The target is a bacterial DUF1643 domain-containing protein.

Target sequence: MDYLPICNETGKPQGGHRFVLEQPGEKMLLVVGLNPSNADETHPDLTMHKVMGFAEGGGYDGFAMLNLSSERATDKWSLSATLDEPMHRKNLDVAADLLQRYPTADILVAFGNDISAKPYLKRCFRDLYDVLRTSRGQWFQIGKLTVKGNPRHPLYARYDWGLVPFKVKKYMTKLK

Starting nanobody, numbered sequentially along the chain: EVQLVESGGGLVQAGGSLRLSCVASGIILSDYAMAWYRQPPGNERDWVATIVGDEILYADSVKGRFTVSRDNAKNTLYLQMNSLEPEDTATYYCWDNDSDIWGQGTLVTVSS

Backbone model:
Amino acid sequence: MDYLPICNETGKPQGGHRFVLEQPGEKMLLVVGLNPSNADETHPDLTMHKVMGFAEGGGYDGFAMLNLSSERATDKWSLSATLDEPMHRKNLDVAADLLQRYPTADILVAFGNDISAKPYLKRCFRDLYDVLRTSRGQWFQIGKLTVKGNPRHPLYARYDWGLVPFKVKKYMTKLK
Amino acid sequence: EVQLVESGGGLVQAGGSLRLSCVASGIILSDYAMAWYRQPPGNERDWVATIVGDEILYADSVKGRFTVSRDNAKNTLYLQMNSLEPEDTATYYCWDNDSDIWGQGTLVTVSS
């Protein structure tokens, strides 16, 4: 598929926030990553190349890239120590708007083991789950969970592992 | 238990080459994602390269100069570093994605 997304973001490129990178299609895959890095509407990063590949392999012609944190950072070490509450609220509002427009979208959970990198990231997923669970679509992961019990990040996954059902309710009981 | 041990670091002049090794135990390298990271003095860790099965991804700053390879018989991951520059000076770490285990690191110093 061609790279033609619409970017919803605010703030400066360094330390700013990206809420979604959305490419509309008839069959939508909503992807939940850790946090945005360098990708924008004109320049995909390595993660977005992998996401598009998984979407195509699953028969999707559209996608939306969401994240647990909206804060742009090139690595987990650079994420803020505390959660920006207004930006988190905006992140949830953008996710809710997506489901109003794509009520049957399937959801790929792909944030990796780094959900444990900051104490607030688990809360971010709990809050996103409360929004995303209203989708009539299915929940997916890439291949098997990690040995720590987390869904795999696209950069660390092979295309031939495929999208397999993610038992989100079971995962939420372990998240606490 | 996963353990990763890096070696092969040292002092080298600009334009030179080094080969780093990461010996793994407790995992089979060919099954999962492994990566090389580096931490320049006074900076955060930077991603260098990832290997997942037969796929290898490189950071733009090292493409064409660094090569990742794997020896399954020795359960060892390699980083061949050519055309080294002073900016490549860092402690280099091997990392296993599945277990989130890091090695202790090996220091590479590139002098001008």
């Amino acid at each position: 598929m061609d790279y033609l997304p619409i970017c919803n973001e605010t703030g400066k490129p360094q330390g700013g926030h990206r809420f979604v990178l959305e490419q509309p299609g008839e069959k939508m895959l909503l992807v939940v990553g850790l946090n945005p890095s360098n990708a924008d509407e004109t320049h995909p990063d390595l993660t977005m190349h992998k996401v598009m590949g998984f979407a195509e392999g699953g028969g999707y012609d559209g996608f939306a890239m969401l994240n647990l944190s909206s804060e742009r950072a090139t690595d987990k070490w650079s994420l803020s120590a505390t959660l920006d509450e207004p930006m988190h609220r905006k992140n949830l509002d953008v996710a809710a708007d997506l489901l109003q427009r794509y009520p049957t979208a399937d959801i790929l959970v792909a944030f990796g083991n780094d959900i444990s990198a900051k104490p607030y990231l688990k809360r971010c997923f709990r809050d996103l789950y409360d929004v995303l669970r209203t989708s009539r679509g299915q929940w997916f992961q890439i291949g098997k969970l990690t040995v720590k019990g987390n869904p795999r990040h696209p950069l660390y996954a092979r295309y031939d592992w495929g999208l397999v059902p993610f038992k989100v309710k079971k995962y939420m009981t372990k998240l606490k | 238990e996963v353990q990763l041990v890096e070696s092969g670091g040292g002092l080298v002049q600009a334009g030179g080459s080094l080969r780093l090794s990461c010996v793994a135990s407790g995992i089979i390298l060919s099954d999962y994602a492994m990566a090389w990271y580096r931490q320049p003095p006074g900076n955060e860790r930077d991603w260098v390269a990832t290997i997942v099965g037969d796929e290898i991804l490189y950071a733009d700053s090292v493409k064409g100069r660094f090569t990742v390879s794997r020896d399954n018989a020795k359960n060892t991951l390699y980083l061949q570093m050519n055309s080294l520059e002073p900016e490549d000076t860092a402690t280099y770490y091997c990392w296993d994605n599945d277990s989130d285990i890091w090695g202790q690191g090996t220091l590479v110093t590139v002098s001008s």

All structures and outcomes here are predicted, not measured, and real binding may differ.

Would a nanobody carrying p.Ala33Ile and p.Asn97Trp be a stronger or a weaker candidate than the starting design?

Result: Much weaker, the prediction suggests. The binder's Ala33 in CDR1 and Asn97 in CDR3 both rest against target Tyr156, and Asn97 also makes a backbone hydrogen bond to target Asn113. With both enlarged, the nanobody has no reliable placement. Crowding is plausible, though this round cannot separate the mutations. The starting design remains the baseline.

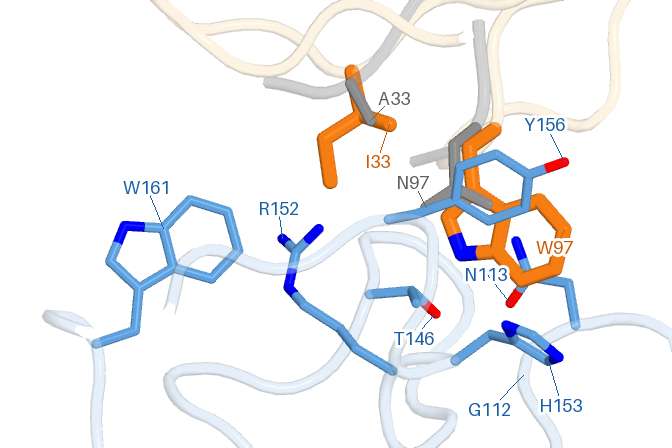
The p.Ala33Ile and p.Asn97Trp sites near target Asn113, Arg152 and Tyr156, with old side chains gray, new ones orange and target residues blue. These views use one predicted model apiece and draw its polar contacts as dashes; the text goes by what most predictions agree on, which may be fewer bonds.

True or false: p.Asp31Glu with p.Asn97Asp strengthens predicted binding.

Result: True, it improves. In CDR1, binder position 31 only grazes target Trp161, before and after. Asp97 keeps the contacts of asparagine and adds a salt bridge to target Arg152. Binder Tyr32 and Tyr37 also gain packing on target Trp161 and Trp77, respectively. Adding charge without bulk at 97 is the likeliest explanation, although neither mutation is tested alone. Both enter the baseline.

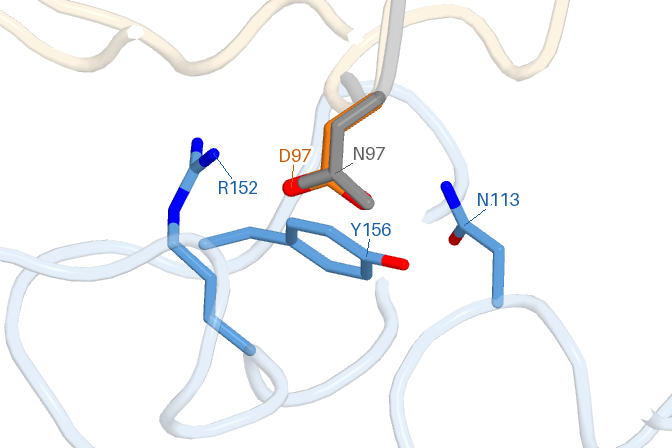
The p.Asn97Asp site with target Asn113, Arg152 and Tyr156.

What about p.Ala33Ile alone: good idea or bad idea for binding?

Result: Bad idea; predicted binding drops sharply. Alanine's methyl group lies against target Tyr156, whereas isoleucine leaves the complex without a dependable pose. This mutation suffices to disrupt the model, probably because a larger, branched side chain cannot fit beside the ring. Alanine stays.

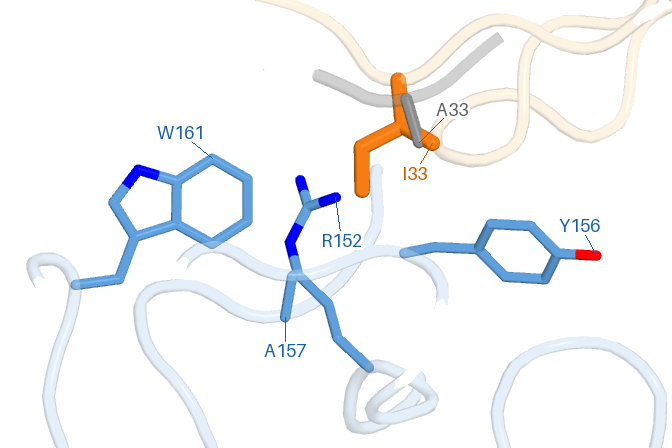
The p.Ala33Ile site with target Arg152, Tyr156, Ala157 and Trp161.

After p.Ile28Asp, p.Ser30Asp and p.Ser99Thr, how well is this nanobody expected to bind?

Result: Probably better than the baseline. Binder positions 28 and 30, in CDR1, have no lasting contact with the target in either form. In CDR3, Ser99 only brushes target Val147 and Lys148, while Thr99 packs against Val147, presumably using its extra methyl group. The aspartates might also suit this lysine- and arginine-rich site from a distance, so the credit cannot be assigned. All three carry forward.

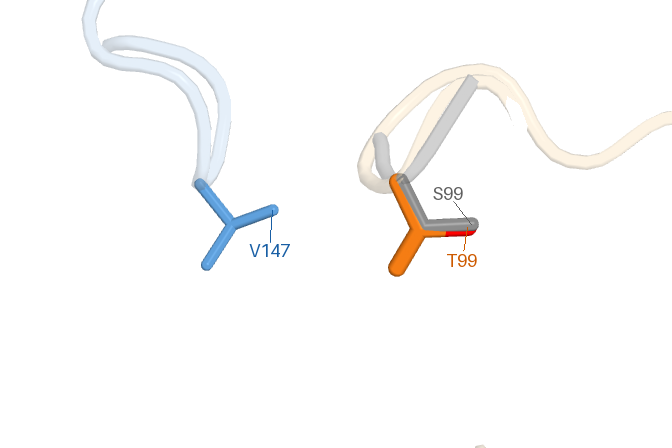
The p.Ser99Thr site beside target Val147.

Consider p.Gly53Leu with p.Leu57Phe, both in CDR2. Do they raise, lower or preserve predicted binding?

Result: They lower it greatly. Binder Leu53 packs on target Arg158, which glycine hardly reaches, and binder Val52 gains contact with target Tyr156. Phe57 keeps leucine's faint touch on target Lys50 but loses that on Leu155. These contacts do not explain so large a fall, although replacing glycine may strain the loop. Neither mutation is kept.

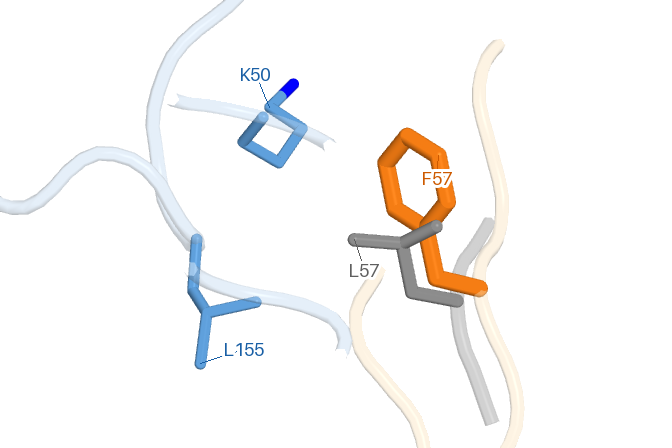
The p.Leu57Phe site with target Lys50 and Leu155.

Would the variant with p.Glu31Asp and p.Asp97Ser be a stronger or a weaker candidate?

Result: Far weaker, according to the model. Binder Ser97 still meets target Asn113 and Tyr156, but the salt bridge to Arg152 is gone. Asp31 loses the light touch on target Trp161, and binder Tyr32 comes away from both Arg152 and Trp161. A new backbone hydrogen bond from binder Asp98 to target Asn113 does not compensate. This fits a need for negative charge at 97, though position 31 may contribute. The baseline stands.

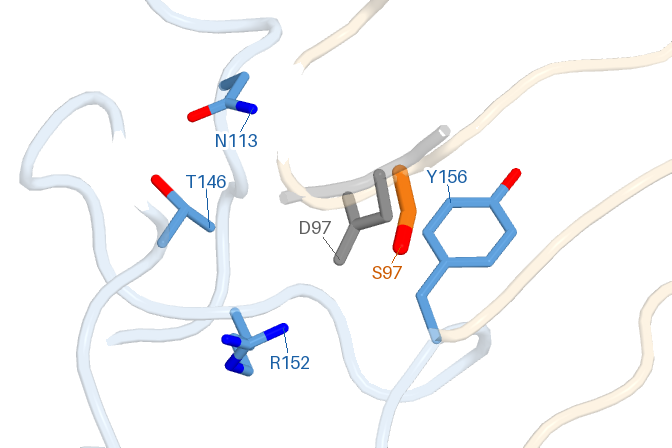
The p.Asp97Ser site with target Asn113, Thr146, Arg152 and Tyr156.

True or false: p.Asp97Leu with p.Asp98Leu strengthens predicted binding.

Result: False; it becomes much weaker. Both binder aspartates form salt bridges with target Arg152, and Asp98 also hydrogen-bonds to the backbone of target Val147. With two leucines, no trustworthy pose emerges. Leucine resembles aspartate in branching, but its side chain offers neither charge nor hydrogen bonds, which probably leaves the arginine without partners. Both aspartates remain.

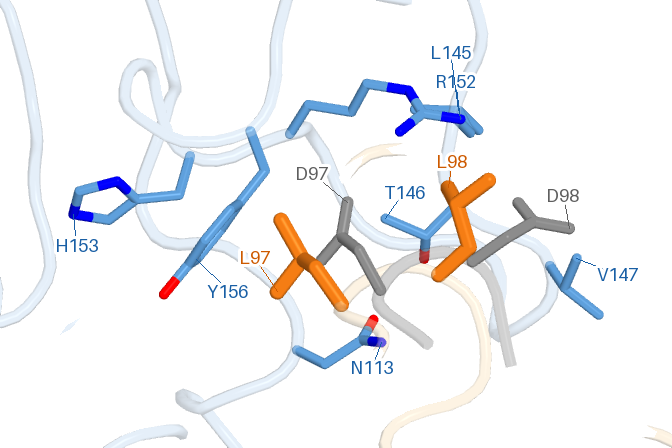
The p.Asp97Leu and p.Asp98Leu sites with target Asn113, Val147, Arg152 and Tyr156.

Now p.Leu29Val: good idea or bad idea?

Result: Good idea; predicted affinity rises. Neither leucine nor valine at this CDR1 position makes steady contact with the target. The visible gain lies elsewhere, as binder Val52 now packs on target Ala157. The smaller side chain may let the loops settle differently, but any such effect is indirect. Val29 joins the baseline.

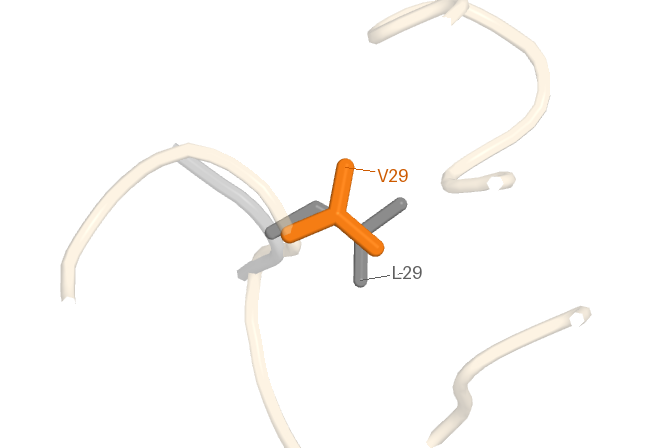
The p.Leu29Val site, with no target residue close enough to be drawn.

After p.Gly53Asp, how well is the nanobody expected to bind?

Result: Probably far less well than before. Where binder Gly53 scarcely meets target Arg158, aspartate packs against it and forms a salt bridge, so the contacts alone would suggest a gain. Since both leucine and aspartate here appear in much poorer variants, CDR2 may need a backbone shape that glycine adopts most easily. Glycine is retained.

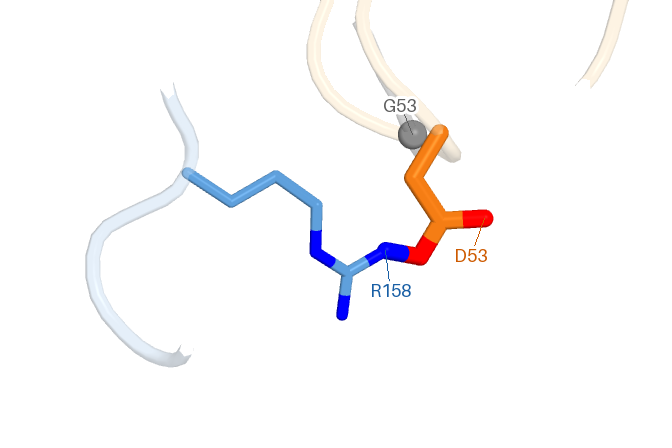
The p.Gly53Asp site beside target Arg158.

Consider p.Val52Trp. Does it raise, lower or preserve predicted binding?

Result: It lowers it substantially. In CDR2, binder Val52 nestles against target Ala157, Arg158 and Trp161. Tryptophan keeps Arg158, reaches Lys50 and Leu155, and hydrogen-bonds to the Ala157 backbone, but gives up the packing on Ala157 and Trp161. The large ring seems to trade a snug fit for a broader, poorer one. The baseline keeps valine.

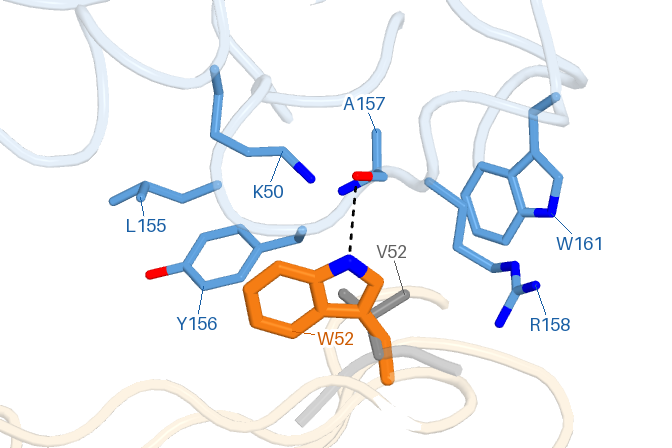
The p.Val52Trp site with target Lys50, Leu155, Ala157, Arg158 and Trp161.

Would p.Ala33Met, p.Thr50Val and p.Val52Asp together make a stronger or a weaker candidate?

Result: A much weaker one, in the prediction. Binder Ala33 and CDR2's Thr50 both pack on target Tyr156, with Val52 against the neighboring residues. The triple variant cannot be placed with confidence. Methionine may crowd the tyrosine, valine removes a hydroxyl, and aspartate puts charge into a largely nonpolar contact. Any of these could be responsible, and none is adopted.

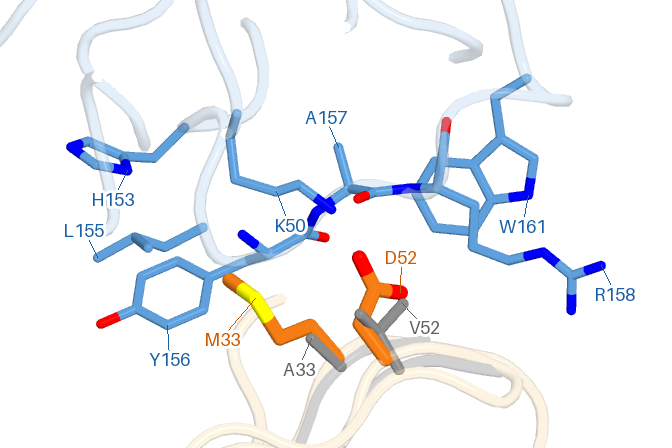
The p.Ala33Met and p.Val52Asp sites, with the variant laid onto the earlier design's pose, near target Tyr156, Ala157, Arg158 and Trp161.

True or false: p.Thr50Asn strengthens predicted binding.

Result: False; it is essentially unchanged. Binder Asn50 packs on target Tyr156 as threonine does and adds a hydrogen bond to the backbone of target Leu155. Binder Asp46 also no longer sits close to the like-charged target Asp75. These apparent gains bring no clear benefit, perhaps because the amide must shed water to make its bond. Thr50 stays in the baseline.

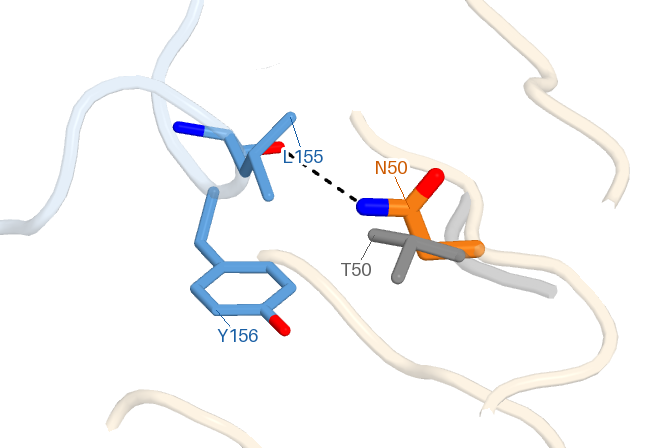
The p.Thr50Asn site with target Leu155 and Tyr156.

And p.Tyr32Asp with p.Thr50His: good idea or bad idea?

Result: Bad idea; modelled binding falls steeply. Binder Tyr32 lies against target Arg152 and Trp161, and aspartate holds on to neither. His50 still packs on target Tyr156, and binder Asp46 again parts from target Asp75. Losing an aromatic ring, well suited to both arginine and tryptophan, is the likelier cause, though histidine's bulk could matter too. Both mutations are dropped.

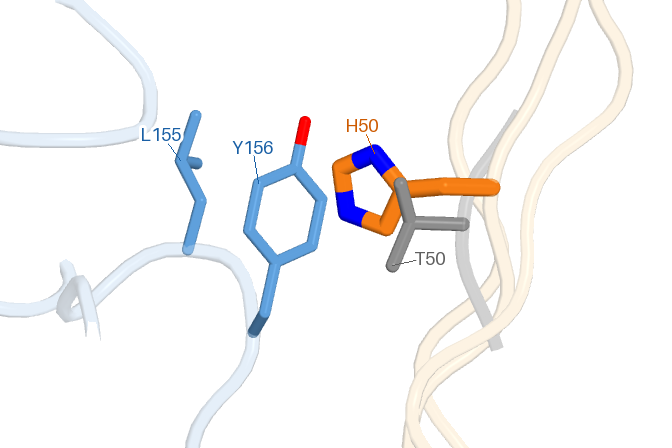
The p.Thr50His site with target Leu155 and Tyr156.

After p.Asp98Ile, what binding should we expect?

Result: Probably much poorer than before. Binder Asp98 packs on target Thr146 and Val147, hydrogen-bonds to the Val147 backbone and pairs with Arg152. With isoleucine, the model finds no convincing arrangement, even though binder Asp97 is still present. The carboxylate at 98 appears to be an anchor that nonpolar packing cannot replace, so it stays.

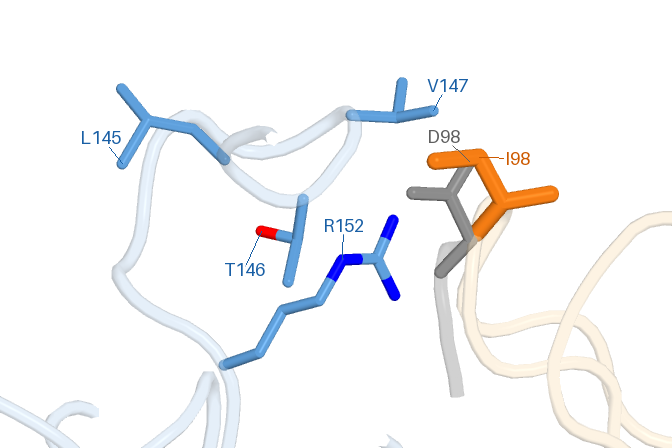
The p.Asp98Ile site with target Leu145, Thr146, Val147 and Arg152.

Consider p.Ala33Gly with p.Glu55Leu. Do they raise, lower or preserve predicted binding?

Result: They lower it. Without alanine's methyl group, binder Gly33 makes only glancing contact with target Tyr156. In CDR2, Leu55 still packs on target Lys50 but cannot form glutamate's salt bridge. Each mutation weakens an interaction, and either or both could explain the decline. The baseline is unchanged.

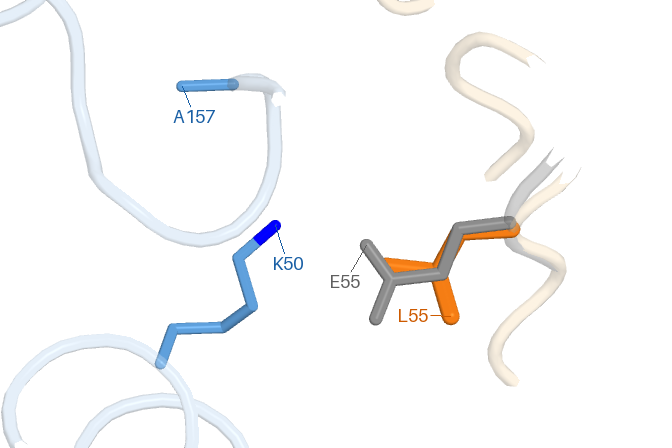
The p.Glu55Leu site with target Lys50 and Ala157.

The best design overall carries p.Ile28Asp, p.Leu29Val, p.Ser30Asp, p.Asp31Glu, p.Asn97Asp and p.Ser99Thr. It is predicted to bind far better than the starting nanobody, and its interface is modelled with confidence.

Final sequence: EVQLVESGGGLVQAGGSLRLSCVASGIDVDEYAMAWYRQPPGNERDWVATIVGDEILYADSVKGRFTVSRDNAKNTLYLQMNSLEPEDTATYYCWDDDTDIWGQGTLVTVSS

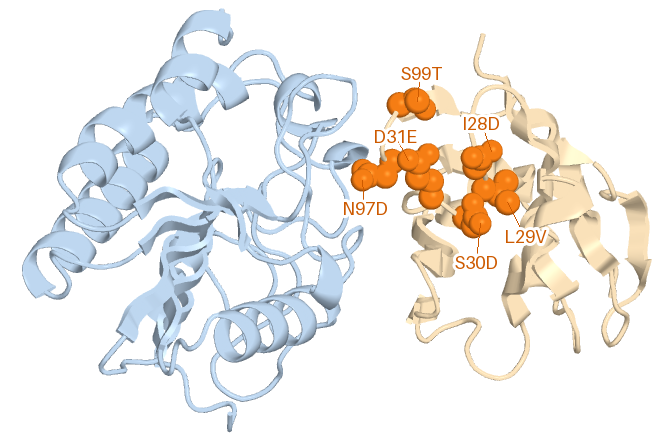
The whole final complex, with the target pale blue, the binder pale orange and side chains that differ from the start as orange spheres.

So what does this target want from a binder? The predictions favor a close fit around target Tyr156, supplied by binder Ala33, Thr50, Trp95 and Asp97, with a hydrogen bond from Tyr37. Alanine seems the appropriate size at 33, while 50 accepts threonine or asparagine. They also favor aspartates at binder positions 97 and 98 facing target Arg152, with Asp98 holding the backbone of target Val147 and Thr99 packing on that residue.

Around this core, the favored binder has aromatic Tyr32 against target Arg152 and Trp161, compact Val52 against target Ala157, Arg158 and Trp161, and acidic Glu55 beside target Lys50. Glycine is preferred at 53, and valine over leucine at 29. Framework contacts with target Leu46 and Trp77 complete the site but are not directly tested.

The predictions argue against bulk at binder positions 33 and 52, nonpolar replacements for the aspartates at 97 and 98, and counting on an extra salt bridge or hydrogen bond to help when it may disturb the existing fit.